The binder covered a mixed surface on an IDEAL domain-containing protein from Bacillaceae: a helix bearing both acidic and nonpolar side chains, together with neighbouring strands and loops. All effects on binding described here, like the structures themselves, were computed rather than measured.

Target sequence: MNSNFITLKSFEYELNCNCPERHPIYFSAGDILTIEEERRYVDGMGWYVLITINDEYNMFMFLEDIEHLRMKGTICAISDLDLRINYLRFKVNEALDTRDKEAFLIFSSELGKVMNLREGLVS

Starting nanobody sequence: QLQLVESGGGLVQAGGSLRLSCTASGSTYRMGWFRQGPGKEREFVAVIYVLTGRTYYVDSVKGRFTISRDNAKNTLYLQMNSLKSEDTAVYYCAAATGFGYDWSYWGKGTRVTVSS

This is the structural model for those sequences.
């Protein structure tokens, strides 16, 4: 099971509180999420897992939300990041070969963003 | 703007069954049922996650209630079996398009009364 994820696209996460207002936590591209071992079952919602953000902050996330964020490409396991870069390189080359300008612009922009994030992990 | 419309409430004798429906006007990430009994706070009953189909229930309804969804009709169901007087409540359909405890969309509710 991958334990470390990098955020590729911004998202909000709503915390549980007994208050009348929404209290979202905001995630930005480059934020690192580490899945810890601590879990609790929440009636009516499922399993809630402790997450460490950027080695600084702790919060709980539902496993179903993590799965969805992963399936949508909003977060990516760090162990999969080089594979994602290789996929994007392939899509850029494919767009060049087929002279598909729209695909080229989309995939080259995404590749640049992901490569910048990957470079930030070289420490 | 997501709209949720419940139906299927009514009067039923203890031990009986009832099926609630909720039609959503648009895409959802998570849908669920809540209920509010007389003099009580609103409580979770059940949730379904649309992409995975995974479901969760409050302990008091496990084995008696089944949440399900028809993707083609964009309709949420709650099959309620072996009903008890304690199940008497207004039942609300709810939906989220965000993560965490985000329940931004609510129906107006449908009343279920379980008589002895």
């Amino acid at each position: 099971m991958n334990s470390n994820f990098i955020t590729l696209k911004s998202f909000e996460y709503e915390l549980n509180c007994n208050c009348p207002e929404r209290h979202p936590i905001y995630f930005s591209a480059g934020d690192i999420l580490t899945i810890e071992e601590e879990r609790r079952y929440v009636d009516g919602m499922g399993w809630y897992v402790l997450i460490t953000i950027n080695d600084e902050y702790n919060m709980f996330m539902f496993l179903e939300d993590i799965e969805h964020l992963r399936m949508k490409g909003t977060i990516c396991a760090i162990s999969d990041l080089d594979l994602r870069i290789n996929y994007l390189r392939f899509k850029v080359n494919e767009a060049l070969d087929t002279r598909d300008k729209e695909a080229f612009l989309i995939f080259s922009s995404e590749l640049g963003k992901v490569m910048n994030l990957r470079e930030g992990l070289v420490s | 703007q997501l709209q949720l419309v419940e139906s299927g409430g009514g009067l039923v004798q203890a031990g009986g069954s009832l099926r609630l429906s909720c039609t959503a006007s648009g895409s959802t990430y998570r849908m669920g049922w809540f209920r509010q009994g007389p003099g009580k706070e609103r409580e979770f009953v059940a949730v379904i996650y649309v992409l995975t189909g995974r479901t969760y229930y409050v302990d008091s309804v496990k084995g008696r209630f089944t949440i399900s969804r028809d993707n083609a009709k964009n309709t949420l169901y709650l099959q309620m079996n072996s009903l008890k007087s304690e199940d008497t409540a207004v039942y609300y359909c709810a939906a989220a398009t965000g993560f965490g405890y985000d329940w931004s969309y609510w129906g107006k509710g449908t009343r279920v009364t379980v008589s002895s």

Residues were numbered sequentially along each chain, without an antibody numbering scheme. In the starting complex, the nanobody's first two complementarity-determining regions, CDR1 and CDR2, met the target helix at Glu64, Asp65, His68 and Met71. CDR3 reached both this helix and the target strand carrying Tyr13 and Glu14, while the framework touched target Gly44 and Met45. Each variant was made from the running best and compared with it.

## Variant 1: positions 29 and 99

The variant combining p.Tyr29His in CDR1 with p.Phe99Leu in CDR3 was predicted to bind better than the start and became the running best. Binder His29 kept the tyrosine's hydrogen bond to target Asp65 and its packing against His68, and added a hydrogen bond to His68. Binder Leu99, like the phenylalanine, lay against target Tyr13, Asp65, His68 and Leu69 and made a backbone hydrogen bond with Glu14. This comparison alone could not divide the credit between the mutations.

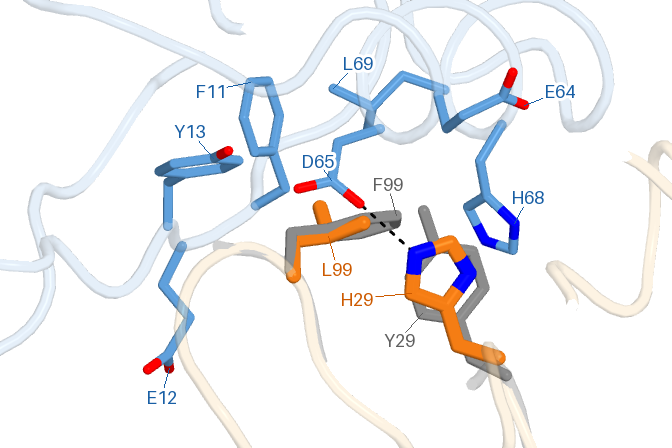
Mutations p.Tyr29His and p.Phe99Leu, with old side chains in gray, new ones in orange, and target residues including Tyr13, Asp65, His68 and Leu69 in blue. These views use one predicted model apiece and draw its polar contacts as dashes; only those that persist from model to model count as bonds in the text.

## Variant 2: position 102

As for p.Asp102Asn in CDR3, the binder ended up with better predicted binding, and the mutation was carried forward. The aspartate had no consistent target contact in the running best, whereas the asparagine rested against target Glu14. Exchanging a carboxylate for a neutral amide of similar size plausibly relieved repulsion from that glutamate. Nearby contacts also shifted, with binder Arg30 meeting target Met45 as binder Phe44, Val47 and Tyr56 left it.

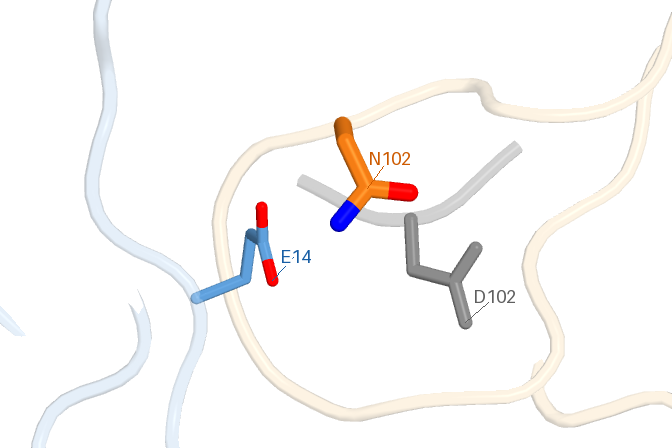
Mutation p.Asp102Asn beside target Glu14.

## Variant 3: position 104

For the binder carrying p.Ser104His, near the end of CDR3, predicted association was on par with the running best. The serine had made no lasting contact, while the histidine touched target Glu14 and hydrogen-bonded to it. An exposed hydrogen bond often brings little because it replaces one to water, which may have applied here. Serine was retained.

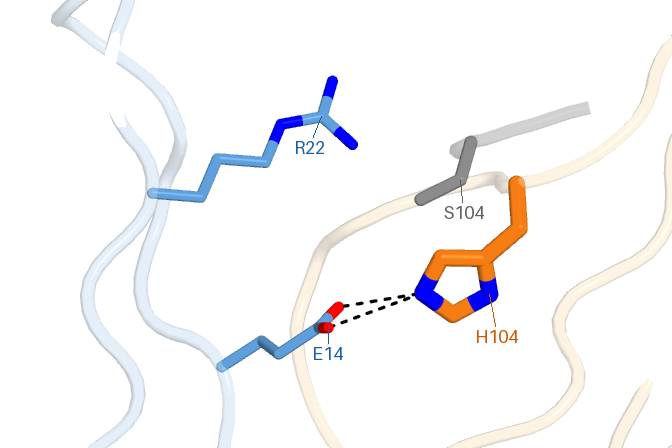
Mutation p.Ser104His with target Glu14 and Arg22.

## Variant 4: position 99

When the reversion p.Leu99Phe was made, the binder was predicted to bind worse, so leucine stayed. Both side chains touched the same target residues and preserved the backbone bond to target Glu14, so their contacts did not explain the difference. The comparison did isolate a preference for leucine, which perhaps fitted between strand and helix more easily than a rigid ring.

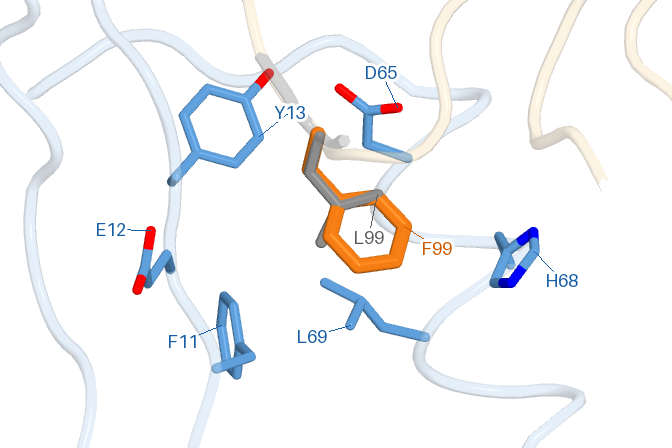
Mutation p.Leu99Phe among target Tyr13, Asp65, His68 and Leu69.

## Variant 5: position 54

With p.Arg54Tyr included in CDR2, the binder was predicted to track the running best closely, and the mutation was not kept. The arginine had formed a salt bridge with target Glu64; the tyrosine merely lay against it. Either the salt bridge contributed little, or new contacts, such as that of binder Thr52 with target Glu67, offset its loss.

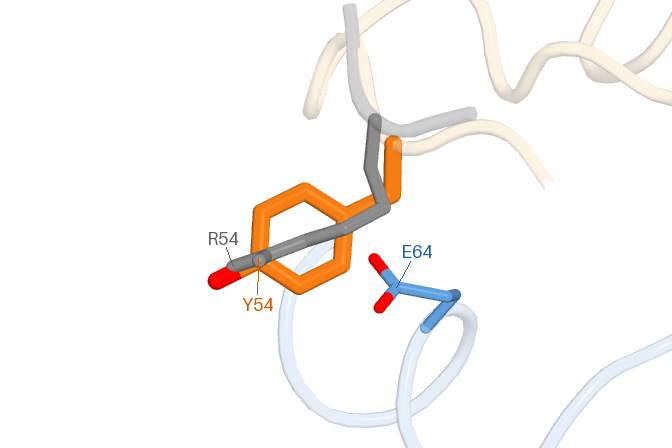
Mutation p.Arg54Tyr beside target Glu64.

## Variant 6: position 102

The p.Asn102Trp variant was predicted to bind worse and was dropped. The tryptophan kept the asparagine's contact with target Glu14 and extended to target Glu21 and Arg22. All three are charged, so the large ring may have hindered their hydration without finding a nonpolar surface in return.

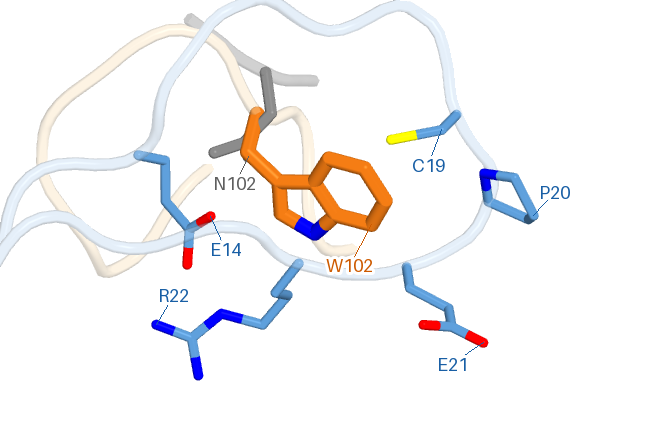
Mutation p.Asn102Trp with target Glu14, Glu21 and Arg22.

## Variant 7: position 99

As for p.Leu99Ile, the binder ended up with weaker predicted binding, and leucine again stayed. Isoleucine retained the leucine's packing partners and added target Phe11, but the backbone hydrogen bond to target Glu14 disappeared. Branching at the beta carbon probably made it harder for the main chain to pair with the target strand.

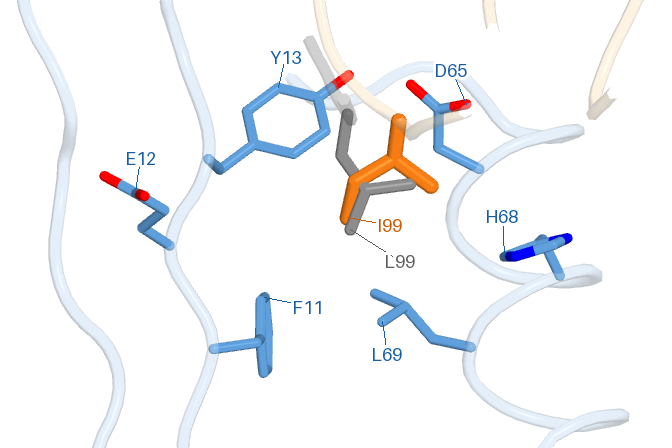
Mutation p.Leu99Ile among target Phe11, Tyr13, His68 and Leu69.

## Variant 8: positions 99 and 101

For the binder carrying p.Leu99Asp and p.Tyr101Ile in CDR3, predicted association was strongly disfavored relative to the running best, and neither mutation was kept. Both original residues had bonded to the backbone of target Glu14, and the tyrosine had also contacted target Asn16, Met45 and Phe62. The variant could not be placed reliably on the target. A carboxylate in a partly nonpolar site beside target Asp65 was a likely liability, although the two effects were not separated.

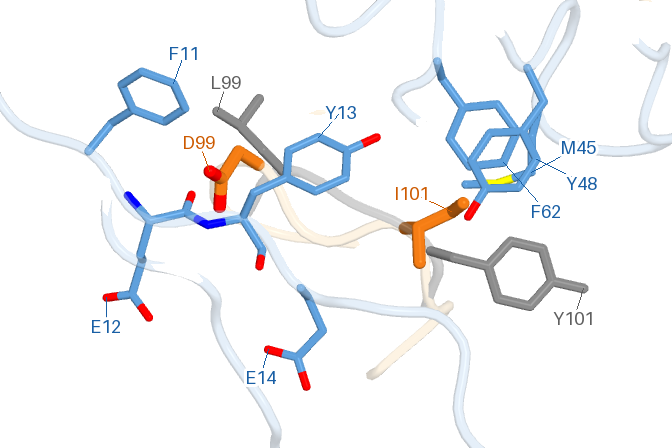
Mutations p.Leu99Asp and p.Tyr101Ile, laid onto the earlier design's pose, with target Tyr13, Glu14, Met45 and Phe62.

## Variant 9: position 30

When p.Arg30Ser was made in CDR1, the binder was predicted to bind far worse, and arginine was retained. The arginine had leaned against target Met45, whereas the serine variant had no dependable binding geometry. Serine presumably lacked the reach to replace that packing, though this contact alone hardly accounted for so large a loss.

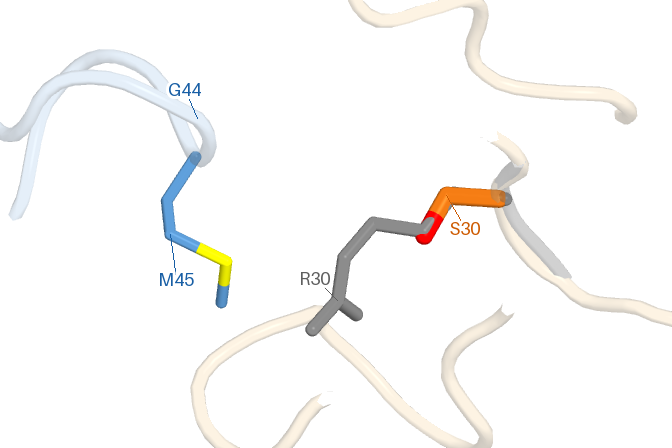
Mutation p.Arg30Ser, laid onto the earlier design's pose, with target Gly44 and Met45.

## Variant 10: position 101

With p.Tyr101Lys included, the binder was expected to match the running best, which stayed unchanged. The lysine gave up the tyrosine's backbone bond to target Glu14 and its packing with target Asn16, Met45 and Phe62, and instead lay against Glu14. Attraction between the opposite charges may have compensated.

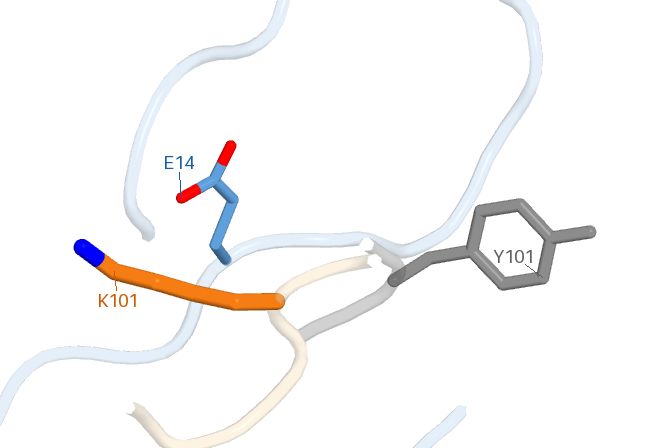
Mutation p.Tyr101Lys beside target Glu14, with the old binder laid onto the new pose.

## Variant 11: position 29

The p.His29Gln variant had poorer predicted binding and was set aside. In the running best, the histidine hydrogen-bonded to target Asp65 and rested against His68. Glutamine kept the packing and bonded to target His68, but lost the link to Asp65, suggesting that the aspartate was the more valuable partner.

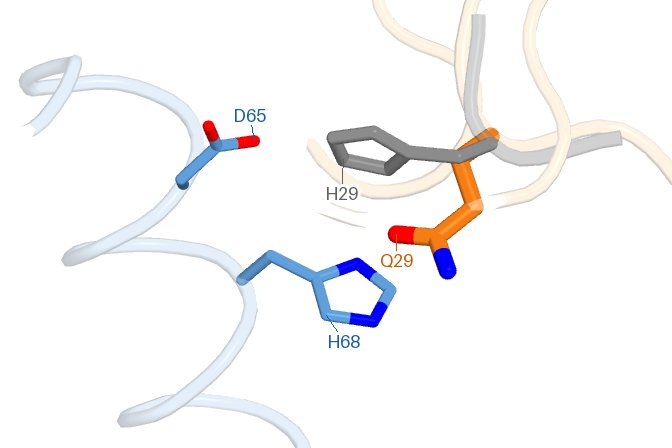
Mutation p.His29Gln with target Asp65 and His68.

## Variant 12: position 100

As for p.Gly100Val in CDR3, the binder ended up far worse in predicted binding, and glycine was kept. The glycine backbone had hydrogen-bonded to target Asp65. Valine lost that bond and touched target Glu14 instead. Its branched side chain probably prevented the close approach or backbone conformation that glycine allowed.

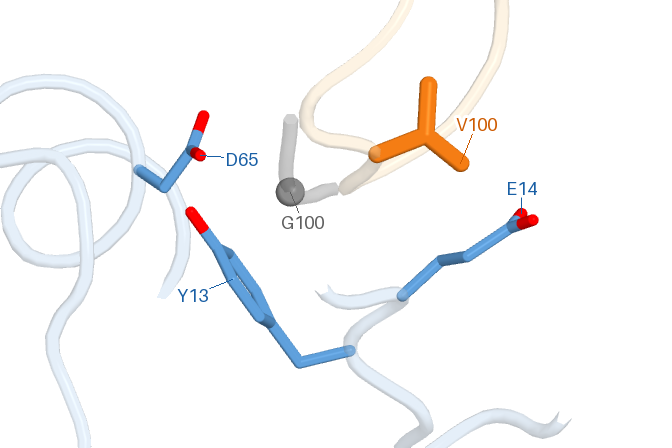
Mutation p.Gly100Val with target Tyr13, Glu14 and Asp65.

## Variant 13: position 54

For the binder carrying p.Arg54Gly, predicted association was favored over the running best, and the mutation was carried forward. The salt bridge to target Glu64 vanished, and the glycine only grazed that residue, while binder Thr52 gained contacts with target Glu67 and His68. Together with the neutral tyrosine substitution, this suggested that the salt bridge was dispensable and that removing the side chain let CDR2 settle against the helix.

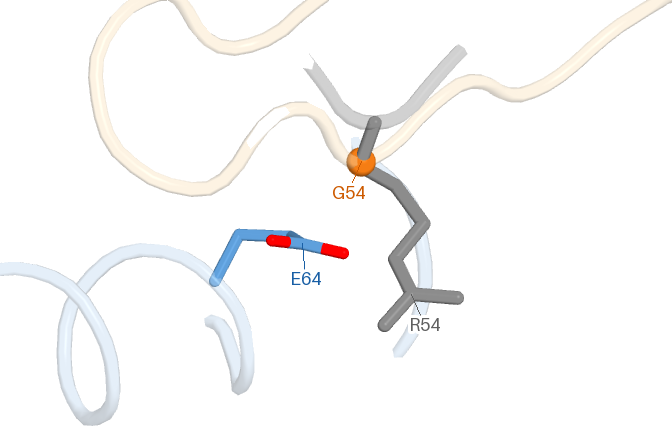
Mutation p.Arg54Gly beside target Glu64.

## Variant 14: positions 100 and 103

When p.Gly100Ala and p.Trp103Leu were made together in CDR3, the binder was predicted to bind worse, and both were discarded. Alanine exchanged the backbone bond to target Asp65 for contact with Glu14, while leucine preserved the tryptophan's contact with target Met45. The resemblance to the valine variant pointed toward position 100, but a cost from the smaller side chain at 103 could not be excluded.

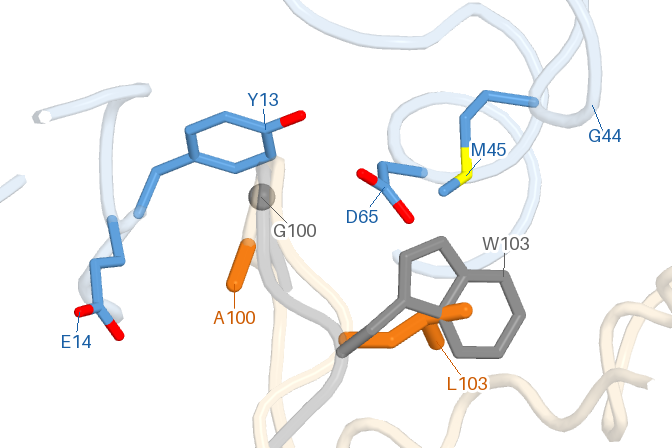
Mutations p.Gly100Ala and p.Trp103Leu with target Glu14, Met45 and Asp65.

## Variant 15: position 56

With p.Tyr56Val included at the edge of CDR2, the binder was predicted to underperform the running best, so tyrosine stayed. The tyrosine had spanned target Tyr41, Gly46 and Glu64 and hydrogen-bonded to the glutamate. Valine reached only target Gly46. Short and without a hydroxyl group, it apparently could not bridge strand and helix.

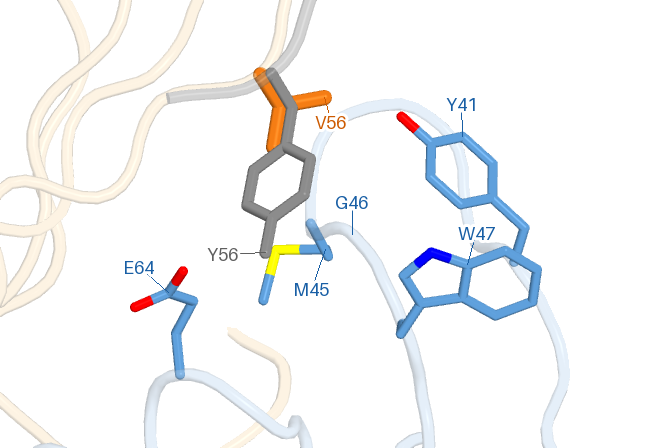
Mutation p.Tyr56Val with target Tyr41, Gly46 and Glu64.

## Variant 16: positions 29 and 101

The variant pairing p.His29Tyr with p.Tyr101Phe was predicted to bind worse and was dropped. Binder Tyr29 still bonded to target Asp65 and touched His68, and binder Phe101 kept the backbone bond and packing partners of the tyrosine it replaced. The contacts therefore offered no clear explanation, and neither mutation could be blamed alone.

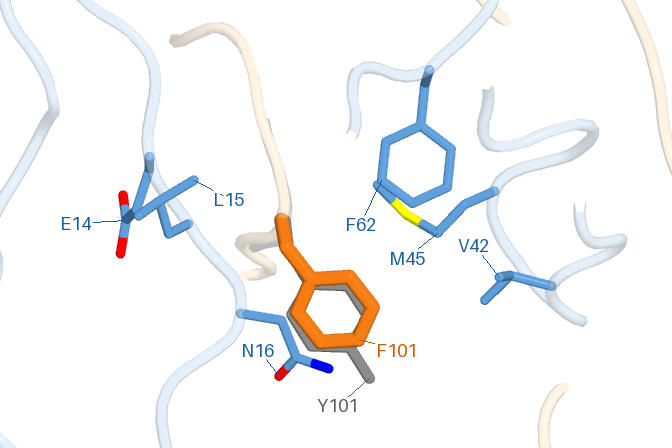
Mutation p.Tyr101Phe with target Glu14, Asn16, Met45 and Phe62.

## Variant 17: position 30

As for p.Arg30Gln, the binder ended up with weaker computed binding, and arginine remained. Glutamine only brushed target Met45, against which the arginine had packed. The loss was smaller than with serine, consistent with a need for length, although arginine's positive charge may also have suited this acidic surface.

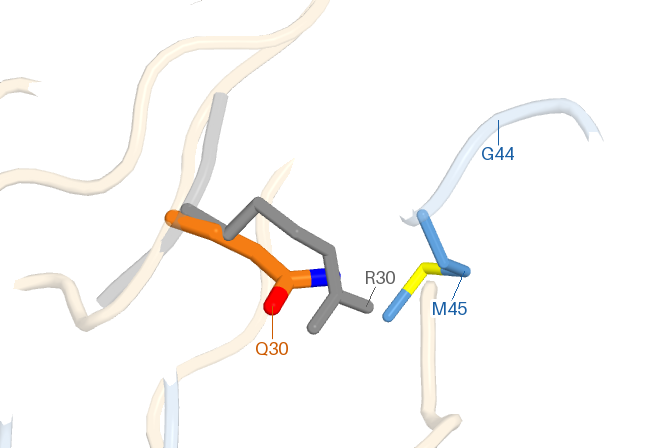
Mutation p.Arg30Gln with target Gly44 and Met45.

## Variant 18: position 100

For the binder carrying p.Gly100Asn, predicted association was disfavored relative to the running best, which kept its glycine. Once more, contact with target Glu14 replaced the backbone bond to target Asp65. Asparagine can adopt some backbone conformations typical of glycine, so the result hinted that room for a side chain was also limited.

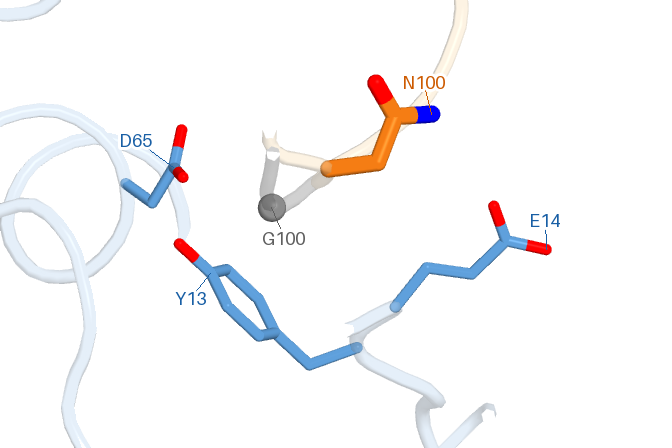
Mutation p.Gly100Asn with target Tyr13, Glu14 and Asp65.

## Variant 19: positions 30 and 100

When p.Arg30Thr and p.Gly100Arg were made together, the binder was predicted to bind far worse, and neither was kept. The original arginine had contacted target Met45 and the glycine had bonded to target Asp65, but the new complex was too uncertain for contacts to be assigned. Both positions had been sensitive to single mutations, so either or both could have contributed.

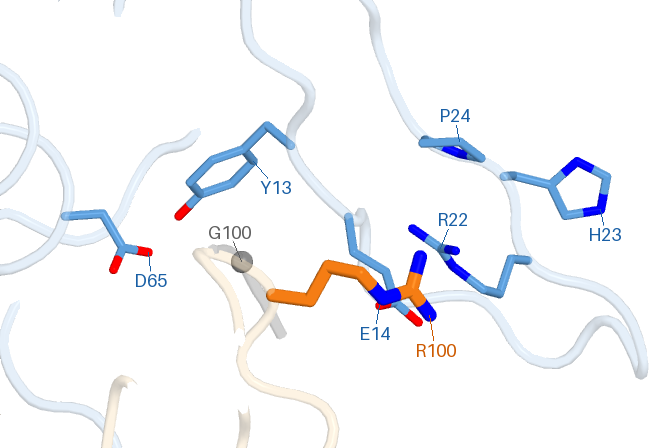
Mutation p.Gly100Arg, laid onto the earlier design's pose, with target Tyr13, Glu14, Arg22 and Asp65.

## The overall best and the target's preferences

The overall best was variant 13, carrying p.Tyr29His, p.Arg54Gly, p.Phe99Leu and p.Asp102Asn. It was predicted to bind far better than the start, and its interface was modelled with moderate confidence.

Final nanobody sequence: QLQLVESGGGLVQAGGSLRLSCTASGSTHRMGWFRQGPGKEREFVAVIYVLTGGTYYVDSVKGRFTISRDNAKNTLYLQMNSLKSEDTAVYYCAAATGLGYNWSYWGKGTRVTVSS

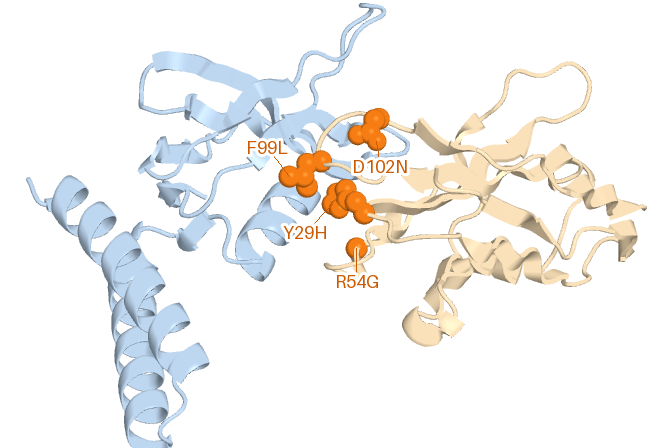
The whole final complex, with the target in pale blue, the binder in pale orange and the side chains that differ from the start as orange spheres.

The predictions favored a CDR3 that joined the target's strand and helix through backbone hydrogen bonds to Glu14 and Asp65. Binder position 99 did best with leucine, ahead of an aromatic or beta-branched residue, and every variant lacking glycine at 100 fared worse. Position 101 accepted tyrosine or lysine, while 102 favored a small neutral amide over an acid or a bulky ring.

Along the target helix, the preferred binder had histidine at 29 to bond with target Asp65, tyrosine at 56 to reach target Glu64, and glycine at 54. Target Met45 was best served by the long arginine at binder position 30, with binder Trp103 also alongside. Binder Phe44, Tyr49, Leu51 and Thr52 completed the interface but were not varied.

The predictions thus argued against shortening binder residues 30 or 56, adding a side chain at 100, or placing acids near the target's carboxylates. They favored close fit and intact backbone hydrogen bonds over simply adding side-chain contacts.